Shaping a nanobody against an HTH CENPB-type domain-containing protein

A tryptophan on one of the target's helices offers its broad ring to several nanobody side chains at once. Around it lie other nonpolar residues and several arginines. The target is an HTH CENPB-type domain-containing protein from Pleosporales, and the sequence used may be one domain of it.

Target: MGAEYIAGYNRIPLSEAVRIAQNSESGVDHRLATFLESKLGEVWSKLQTQPNYILPPDEFALINYYRSRFGNNEIITKAIKRFWDNHRGSR

Starting nanobody (VHH): QLQLVESGGGLVQAGGSLRLSCTASGSTGEMGWFRQGPGKEREFVAVIESIGGGTYYVDSVKGRFTISRDNAKNTLYLQMNSLKSEDTAVYYCAAFVITSSSAEIYWGKGTRVTVSS

The predicted pose of the binder on its target:
């Protein structure tokens, strides 16, 4: 589960990497896919070990990009609810 | 700079129904409804996923409220049935947006719902 840095993608925000992947018409570049998979593993580890972890917006975007992989996974469902509960706007 | 404009709020008798709308000025990811009652913090009401249509609701509105979206109109809806005085609040539309520099939540200005007994 260690983080692996993939050349080129470690220089841009995670949200940008997700946006590029979402907009790929012909399929996701292999290096981009490898980078995102590595980041997903890091986020998944945090969710498994920290039951109250609050996803920051870029990690939320990553989870949503891979949402179909999780189906009705309880850890993911609870994390999504916590994200929205925590990001209810400033007063 | 996404803009979210809510409409459909108003005064309604308990047991009645109301439909809220929120029109976005552009493409969004996940969208949802939040509300802030008198003297309370803003709370989650419902969210709809951008793909697959998955929905999540706070327990107090399950079975009474239905979130939906019409992608052709860039519009989010909240159908509110069997309204109770406890549903009195300002209702806010929210949208999750991914940009080249960030992932952010945008908020509308809100629409007021008052449920009278």
């Amino acid at each position: 589960m260690g983080a692996e840095y993939i050349a080129g993608y470690n220089r841009i925000p995670l949200s940008e990497a997700v946006r590029i992947a979402q907009n790929s018409e012909s399929g996701v570049d292999h290096r981009l896919a490898t980078f995102l998979e590595s980041k997903l593993g890091e986020v998944w580890s945090k969710l498994q070990t920290q039951p109250n972890y609050i996803l920051p917006p870029d990690e939320f975007a990553l989870i949503n990009y891979y949402r179909s992989r999780f189906g009705n996974n309880e850890i993911i469902t609870k994390a999504i609810k916590r994200f929205w509960d925590n990001h209810r706007g400033s007063r | 700079q996404l803009q979210l404009v809510e409409s459909g709020g108003g005064l309604v008798q308990a047991g009645g129904s109301l439909r809220l709308s929120c029109t976005a000025s552009g493409s969004t990811g996940e969208m949802g409804w939040f509300r802030q009652g008198p003297g309370k913090e803003r709370e989650f009401v419902a969210v709809i996923e951008s793909i697959g249509g998955g929905t999540y609701y706070v327990d107090s509105v399950k079975g009474r409220f239905t979130i939906s979206r019409d992608n052709a109109k860039n519009t989010l809806y909240l159908q509110m049935n069997s309204l109770k005085s406890e549903d009195t609040a300002v209702y806010y539309c929210a949208a999750f947006v991914i940009t080249s520099s960030s992932a952010e939540i945008y908020w509308g200005k809100g629409t007021r719902v008052t449920v009278s007994s």

All structures here, and all judgments of whether binding rises, falls or holds, are computed rather than measured. Each step mutates the reference, the best design so far, and is compared with it. Mutated residues always belong to the binder, and the residues they touch to the target. Numbering runs sequentially along each chain and follows no antibody scheme.

Step 1 makes Glu30Ser. The glutamate hydrogen-bonds to the target's Asn64 and rests against that tryptophan, Trp84. Think of this as a neutral mutation for predicted binding. Serine only grazes both partners, and the binder's Arg42 loses its hydrogen bond to the backbone of target Arg88, which suggests that these contacts add little in this setting. The reference keeps Glu30.

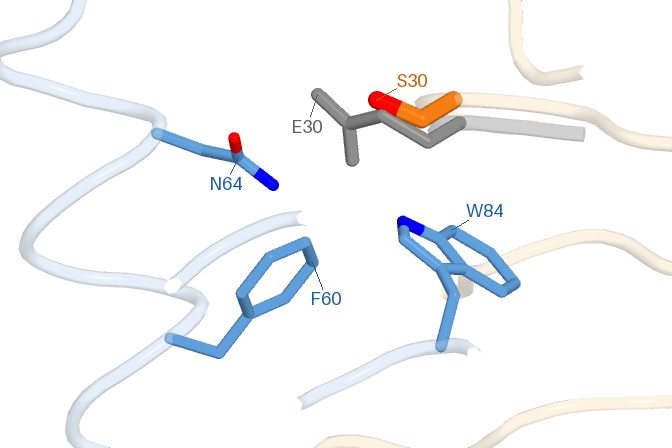
Glu30Ser, with the old side chain in gray, the new one in orange, and target Phe60, Asn64 and Trp84 in blue. Each close-up shows one of several predicted models, with close polar atoms joined by dashes; a bond that most other predictions lack is treated as absent in the text.

Step 2 combines Thr99Arg and Ser102Ile. Thr99 brushes the target's Ser15, Glu16 and Arg19, while Ser102 makes a backbone hydrogen bond to Ser15. The predicted effect on binding is unfavorable, and both are dropped. The variant has no reliable modelled position on the target. Repulsion between the new arginine and Arg19 is plausible, but the isoleucine could also be responsible.

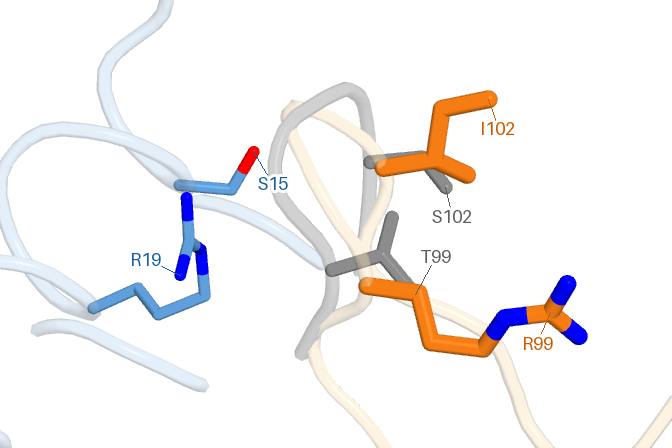
Thr99Arg and Ser102Ile beside target Ser15 and Arg19.

Step 3 pairs Glu49Leu with Tyr56Arg. Glu49 lies against the target's Arg67 in a salt bridge, and Tyr56 hydrogen-bonds to the same arginine while leaning on Thr77 and Ile80. For this binder, the pair is predicted to hinder binding, so the reference stands. The new contacts are uncertain, but removing a negative charge and adding a positive one probably makes a poor neighborhood for Arg67.

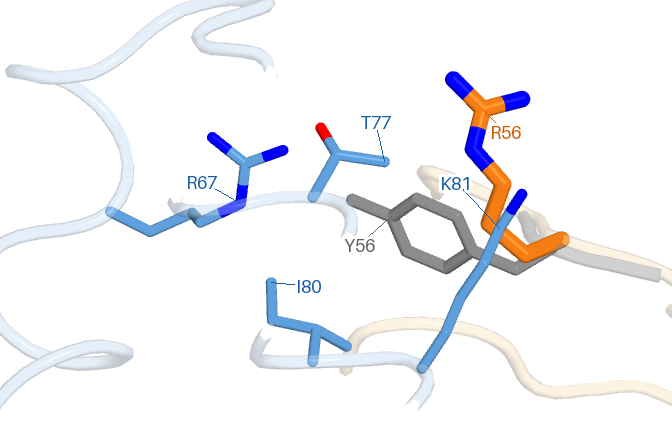
Tyr56Arg, overlaid on the earlier design's pose, with target Arg67, Thr77, Ile80 and Lys81.

Step 4 makes Glu30Asp and Ile98Leu. Glu30 touches Asn64 and Trp84, and Ile98 sits against Ser15, Arg19 and Ala61. Think of the pair as a predicted upgrade to binding; it becomes the reference. Asp30 keeps the hydrogen bond to Asn64 but leaves Trp84, while Leu98 retains the isoleucine's partners and adds Val18. Elsewhere, the binder's Trp107 loses contact with His87. Leucine branches farther from the backbone and may fit this helical surface better, though either mutation could supply the gain.

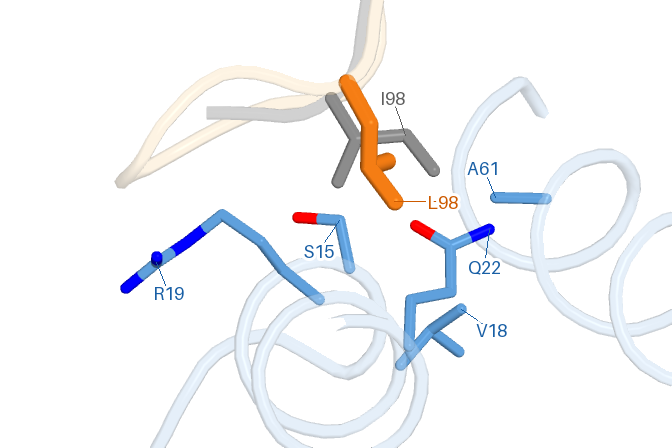
Ile98Leu among target Ser15, Val18, Arg19, Gln22 and Ala61.

Step 5 joins Tyr56Arg to Ser101Gly. The tyrosine spans Arg67, Thr77 and Ile80, whereas the serine only skims Pro13 and Ser15. The computed effect on binding is strongly unfavorable, and neither is kept. No dependable complex emerges. Both variants carrying Arg56 have fared poorly, consistent with repulsion by Arg67, although here glycine may also loosen its loop.

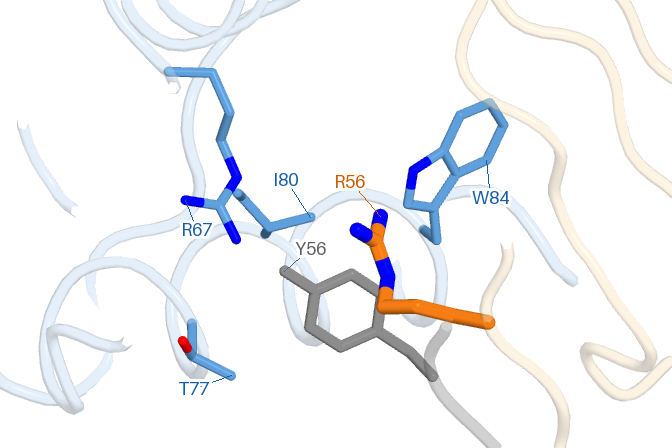
Tyr56Arg near target Arg67, Thr77, Ile80 and Trp84.

Step 6 makes Phe96Ile alone. In the reference, the phenylalanine nestles among the target's Phe60, Ala61, Phe83 and Trp84. For this binder, the mutation greatly hinders predicted binding, and Phe96 stays. The variant cannot be placed with confidence, but the loss belongs to this one change. A smaller, branched side chain probably cannot fill an aromatic hollow as a flat ring does.

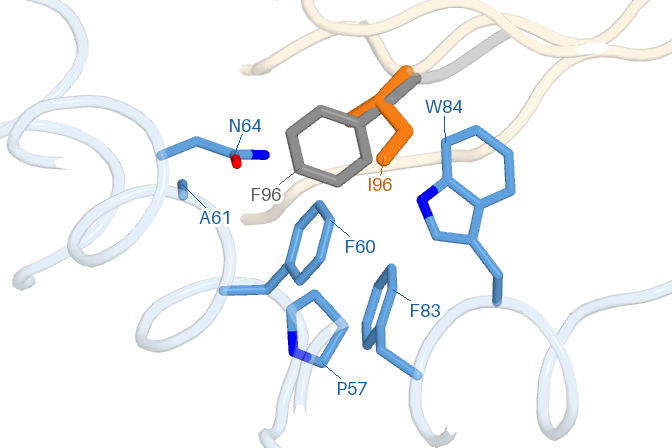
Phe96Ile with target Pro57, Phe60, Ala61, Asn64, Phe83 and Trp84.

Step 7 combines Glu49Leu and Phe96Met, replacing the salt-bridge partner of Arg67 and the ring in that hollow. Think of the pair as a large downgrade to predicted binding; both are discarded. The bound arrangement is unresolved. Leucine cannot pair with a charge and methionine has no aromatic face, so each may contribute.

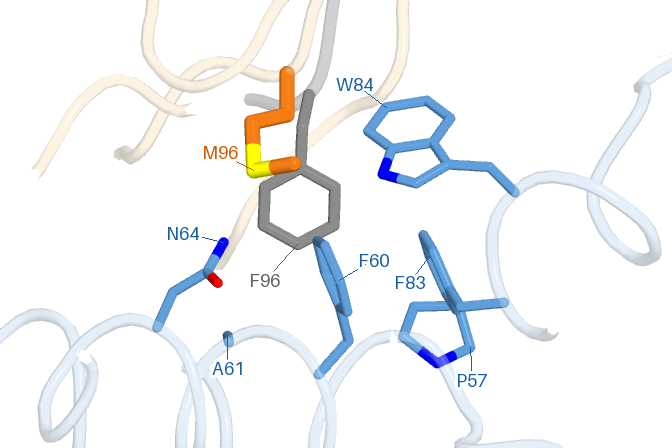
Phe96Met, overlaid on the earlier design's pose, with target Pro57, Phe60, Ala61, Asn64, Phe83 and Trp84.

Step 8 makes Ser102Lys, at a serine that only grazes Ser15 in the current reference. The predicted effect on binding is favorable, and Lys102 is carried forward. Lysine touches Ser15 just as lightly, so its own contacts do not explain the gain. The binder's Phe96 now reaches Pro57 and its Ser100 meets Arg19, which suggests an indirect effect on how the loop settles.

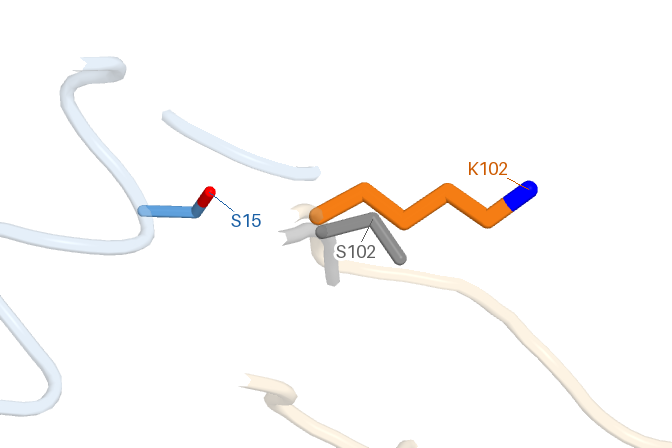
Ser102Lys beside target Ser15.

Step 9 pairs Thr99Ser with Ile105Leu. Thr99 just reaches Arg19, and Ile105 lies against Phe83, Trp84 and His87. For this binder, the pair is expected to hinder binding, and the reference is unchanged. Ser99 skims Ser15 and Arg19, and the binder's Asp30 gains contact with Trp84. Leu105 holds Trp84 and His87 but loses Phe83, a likely cost of moving the side chain's branch point.

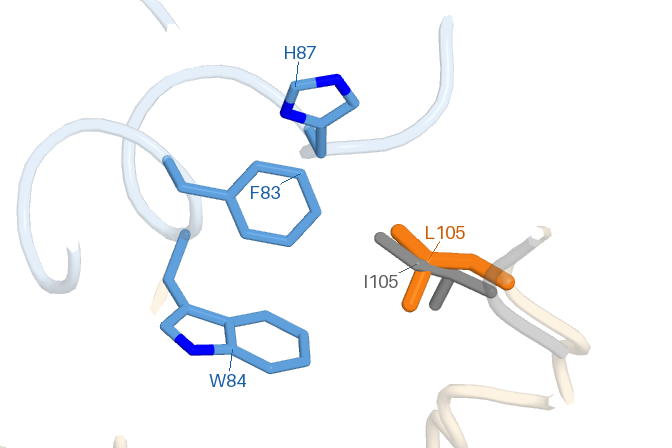
Ile105Leu against target Phe83, Trp84 and His87.

Step 10 makes Asp30Leu and Ile105Val. Asp30 hydrogen-bonds to Asn64, and Ile105 covers Phe83, Trp84 and His87. The modelled effect on binding is strongly unfavorable, so neither is adopted. There is no trustworthy structure to inspect. Leucine's side chain cannot form the hydrogen bond and valine has less reach than isoleucine, and either could matter.

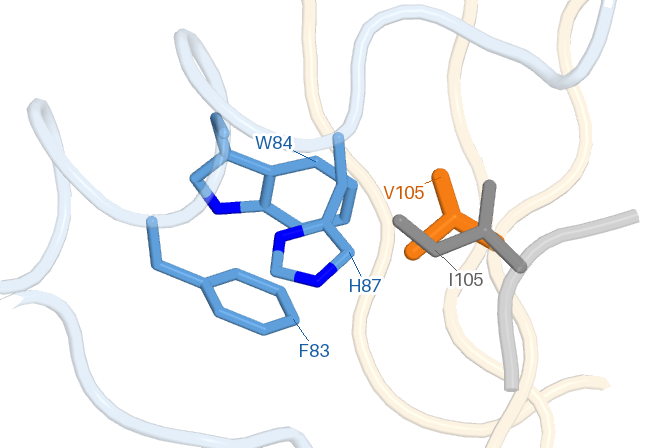
Ile105Val with target Phe83, Trp84 and His87.

Step 11 combines Gly54Asn and Ser100Pro. Gly54 has no consistent contact with the target, and Ser100 rests on Arg19. Think of the pair as an upgrade to predicted binding; both enter the reference. Asn54 lightly touches Arg67 and Asn72, and Pro100 stays on Arg19. These small contact changes explain little. Proline may steady the loop by restricting its backbone, but its share cannot be separated from the asparagine's.

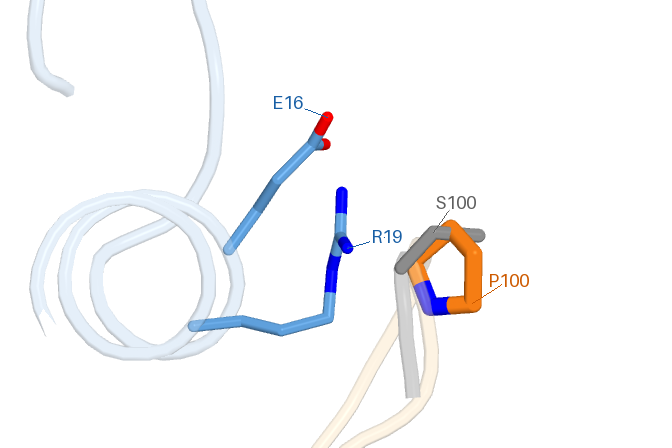
Ser100Pro near target Glu16 and Arg19.

Step 12 makes Tyr56Val and Phe96Met. Tyr56 engages Arg67, Thr77 and Ile80, while Phe96 contacts Pro57, Phe60, Ala61, Phe83 and Trp84. For this binder, the pair severely hinders computed binding and is set aside. The variant's placement is uncertain. Giving up both rings probably removes much close packing, along with the tyrosine's hydrogen bond.

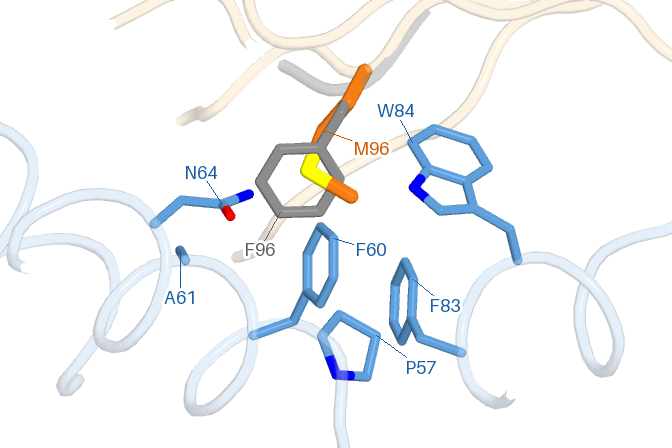
Phe96Met among target Pro57, Phe60, Ala61, Asn64, Phe83 and Trp84.

Step 13 makes Val47Leu, at a framework valine that touches the target's Trp84. Think of it as a large predicted downgrade to binding; Val47 stays. Leucine still touches Trp84, but the binder's Phe44 loses Trp84 and Asp85, and its Asp30 loses the hydrogen bond to Asn64. The added carbon seems to act as a wedge, keeping its own contact while displacing others.

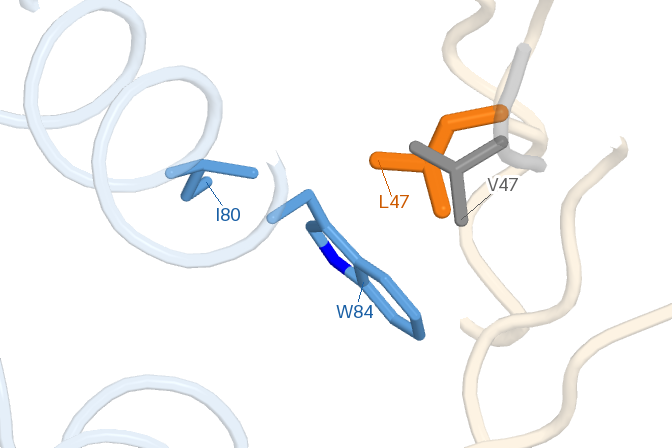
Val47Leu beside target Ile80 and Trp84.

Step 14 pairs Tyr56Thr with Ala103Phe. Tyr56 bridges Arg67, Thr77 and Ile80, and Ala103 sits against Pro57. The expected effect on binding is strongly unfavorable, and both are dropped. No convincing bound position is found. Threonine may be too short to do the tyrosine's work, and phenylalanine may crowd a space that suits a methyl group.

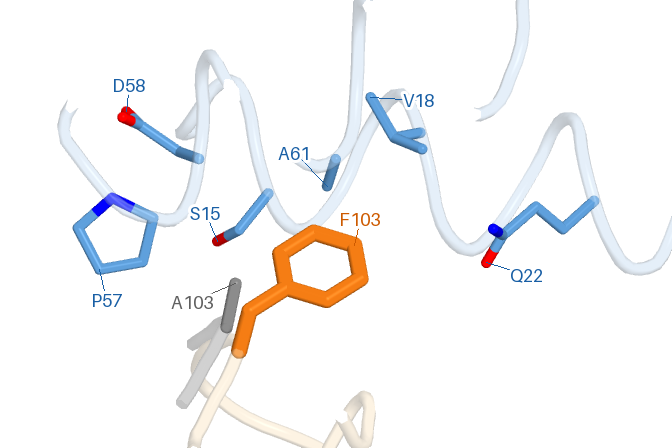
Ala103Phe with target Ser15, Val18, Gln22, Pro57, Asp58 and Ala61.

Step 15 makes Glu49Asp and Pro100Ser. Glu49 forms the salt bridge with Arg67, and Pro100 leans on Arg19. For this binder, the pair greatly hinders predicted binding, and the reference holds. Asp49 has no lasting target contact, and Ser100 only brushes Glu16 and Arg19. The binder's Asp30 and Tyr56 gain contact with Trp84 and Lys81 respectively, but its Lys62 comes near the like charge of Lys81. Since earlier references tolerate Ser100, the likelier main cause is that aspartate falls short of Arg67.

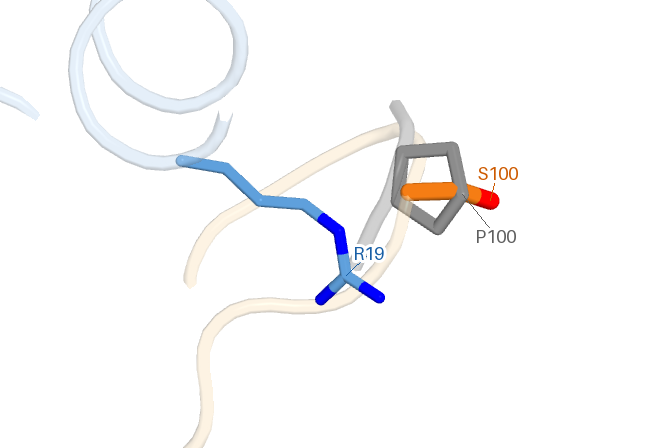
Pro100Ser beside target Arg19.

Step 16 combines Phe96Trp and Pro100Tyr, at the residues that occupy the aromatic hollow and rest on Arg19. Think of the pair as a large downgrade to modelled binding; neither is retained. The new contacts cannot be assigned reliably. Tryptophan may overfill the hollow, while tyrosine adds bulk and releases the backbone restraint of proline.

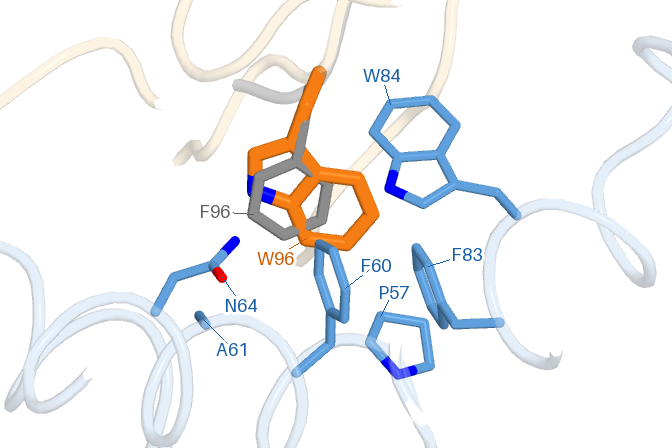
Phe96Trp with target Pro57, Phe60, Ala61, Asn64, Phe83 and Trp84.

Step 17 makes Asn54Glu and Lys102Asn. Asn54 grazes Arg67 and Asn72, and Lys102 grazes Ser15. The predicted effect on binding is strongly unfavorable, so the reference stays. The new residues make the same faint contacts, which leaves the loss unexplained. Both mutations make the binder more negative, but this step cannot show whether that is the cause.

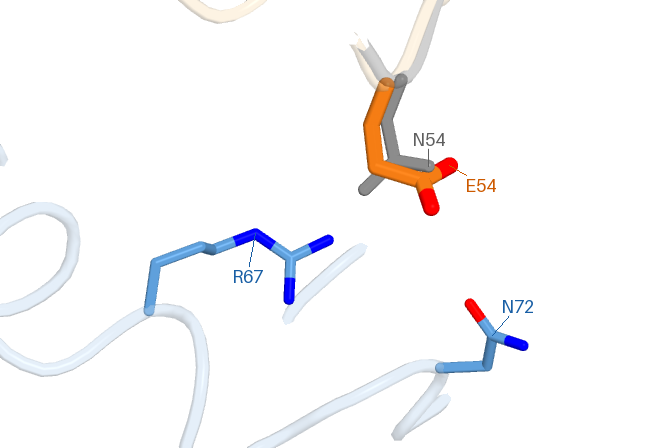
Asn54Glu near target Arg67 and Asn72.

Step 18 pairs Leu98Ile with Ile105Leu. Leu98 touches Ser15, Val18, Arg19 and Ala61, and Ile105 touches Phe83, Trp84 and His87. For this binder, the exchange is predicted to hinder binding and is not kept. Ile98 loses Val18, and Leu105 again loses Phe83. The binder's Phe96 also leaves Phe83, its Phe34 leaves Arg88, and its Arg42 loses the hydrogen bond to the Arg88 backbone. The two side chains are isomers, so shape is the likely reason.

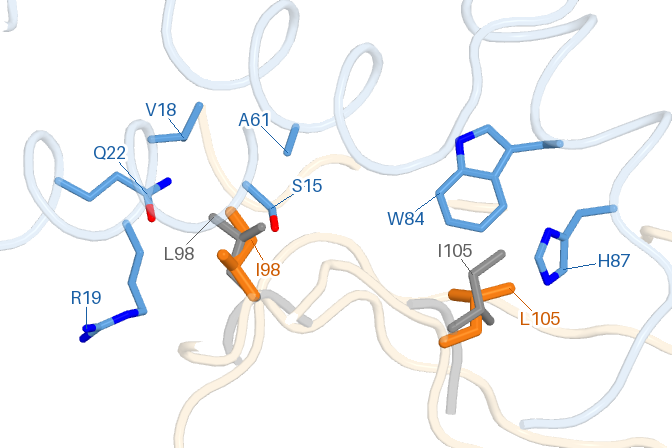
Leu98Ile and Ile105Leu with target Ser15, Val18, Arg19, Gln22, Ala61, Trp84 and His87.

The best design overall is the reference set in step 11, carrying Glu30Asp, Gly54Asn, Ile98Leu, Ser100Pro and Ser102Lys. Its predicted binding is far better than that of the starting nanobody, and its interface is modelled with confidence.

Final nanobody: QLQLVESGGGLVQAGGSLRLSCTASGSTGDMGWFRQGPGKEREFVAVIESIGGNTYYVDSVKGRFTISRDNAKNTLYLQMNSLKSEDTAVYYCAAFVLTPSKAEIYWGKGTRVTVSS

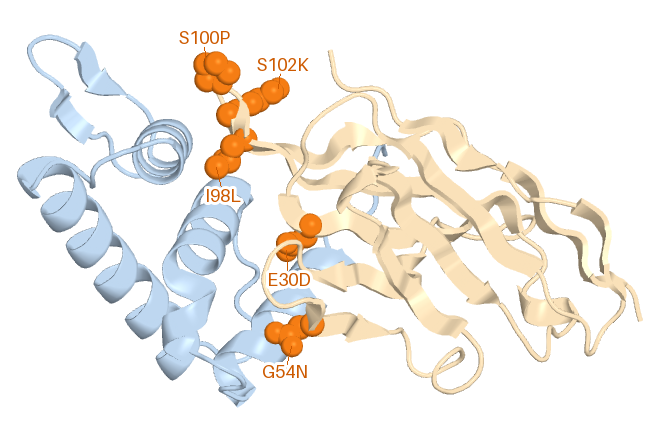
The whole final complex, with the target in pale blue, the binder in pale orange, and side chains that differ from the start as orange spheres.

Against this target, the predictions favor a close nonpolar fit around Trp84, supplied by the binder's Phe34, Phe44, Val47, Phe96 and Ile105. Single mutations give the clearest evidence, favoring phenylalanine over isoleucine at 96 and valine over leucine at 47. Paired mutations point to isoleucine at 105, leucine at 98 and a small residue at 103, and argue against methionine or tryptophan at 96.

Around this core, the predictions favor polar partners with enough reach. The binder's Glu49 and Tyr56 hold the target's Arg67, and its Asp30 hydrogen-bonds to Asn64, although serine at 30 does about as well as the original glutamate. The binder's Glu41, Arg42 and Trp107 meet Arg88 but remain untested. At the rim, lysine is favored at 102, as is Asn54 together with Pro100. The changes to avoid, mostly judged in pairs, are shortening or neutralizing Glu49, replacing Tyr56 with a positive or small residue, and altering the size or branching of core side chains that already fit.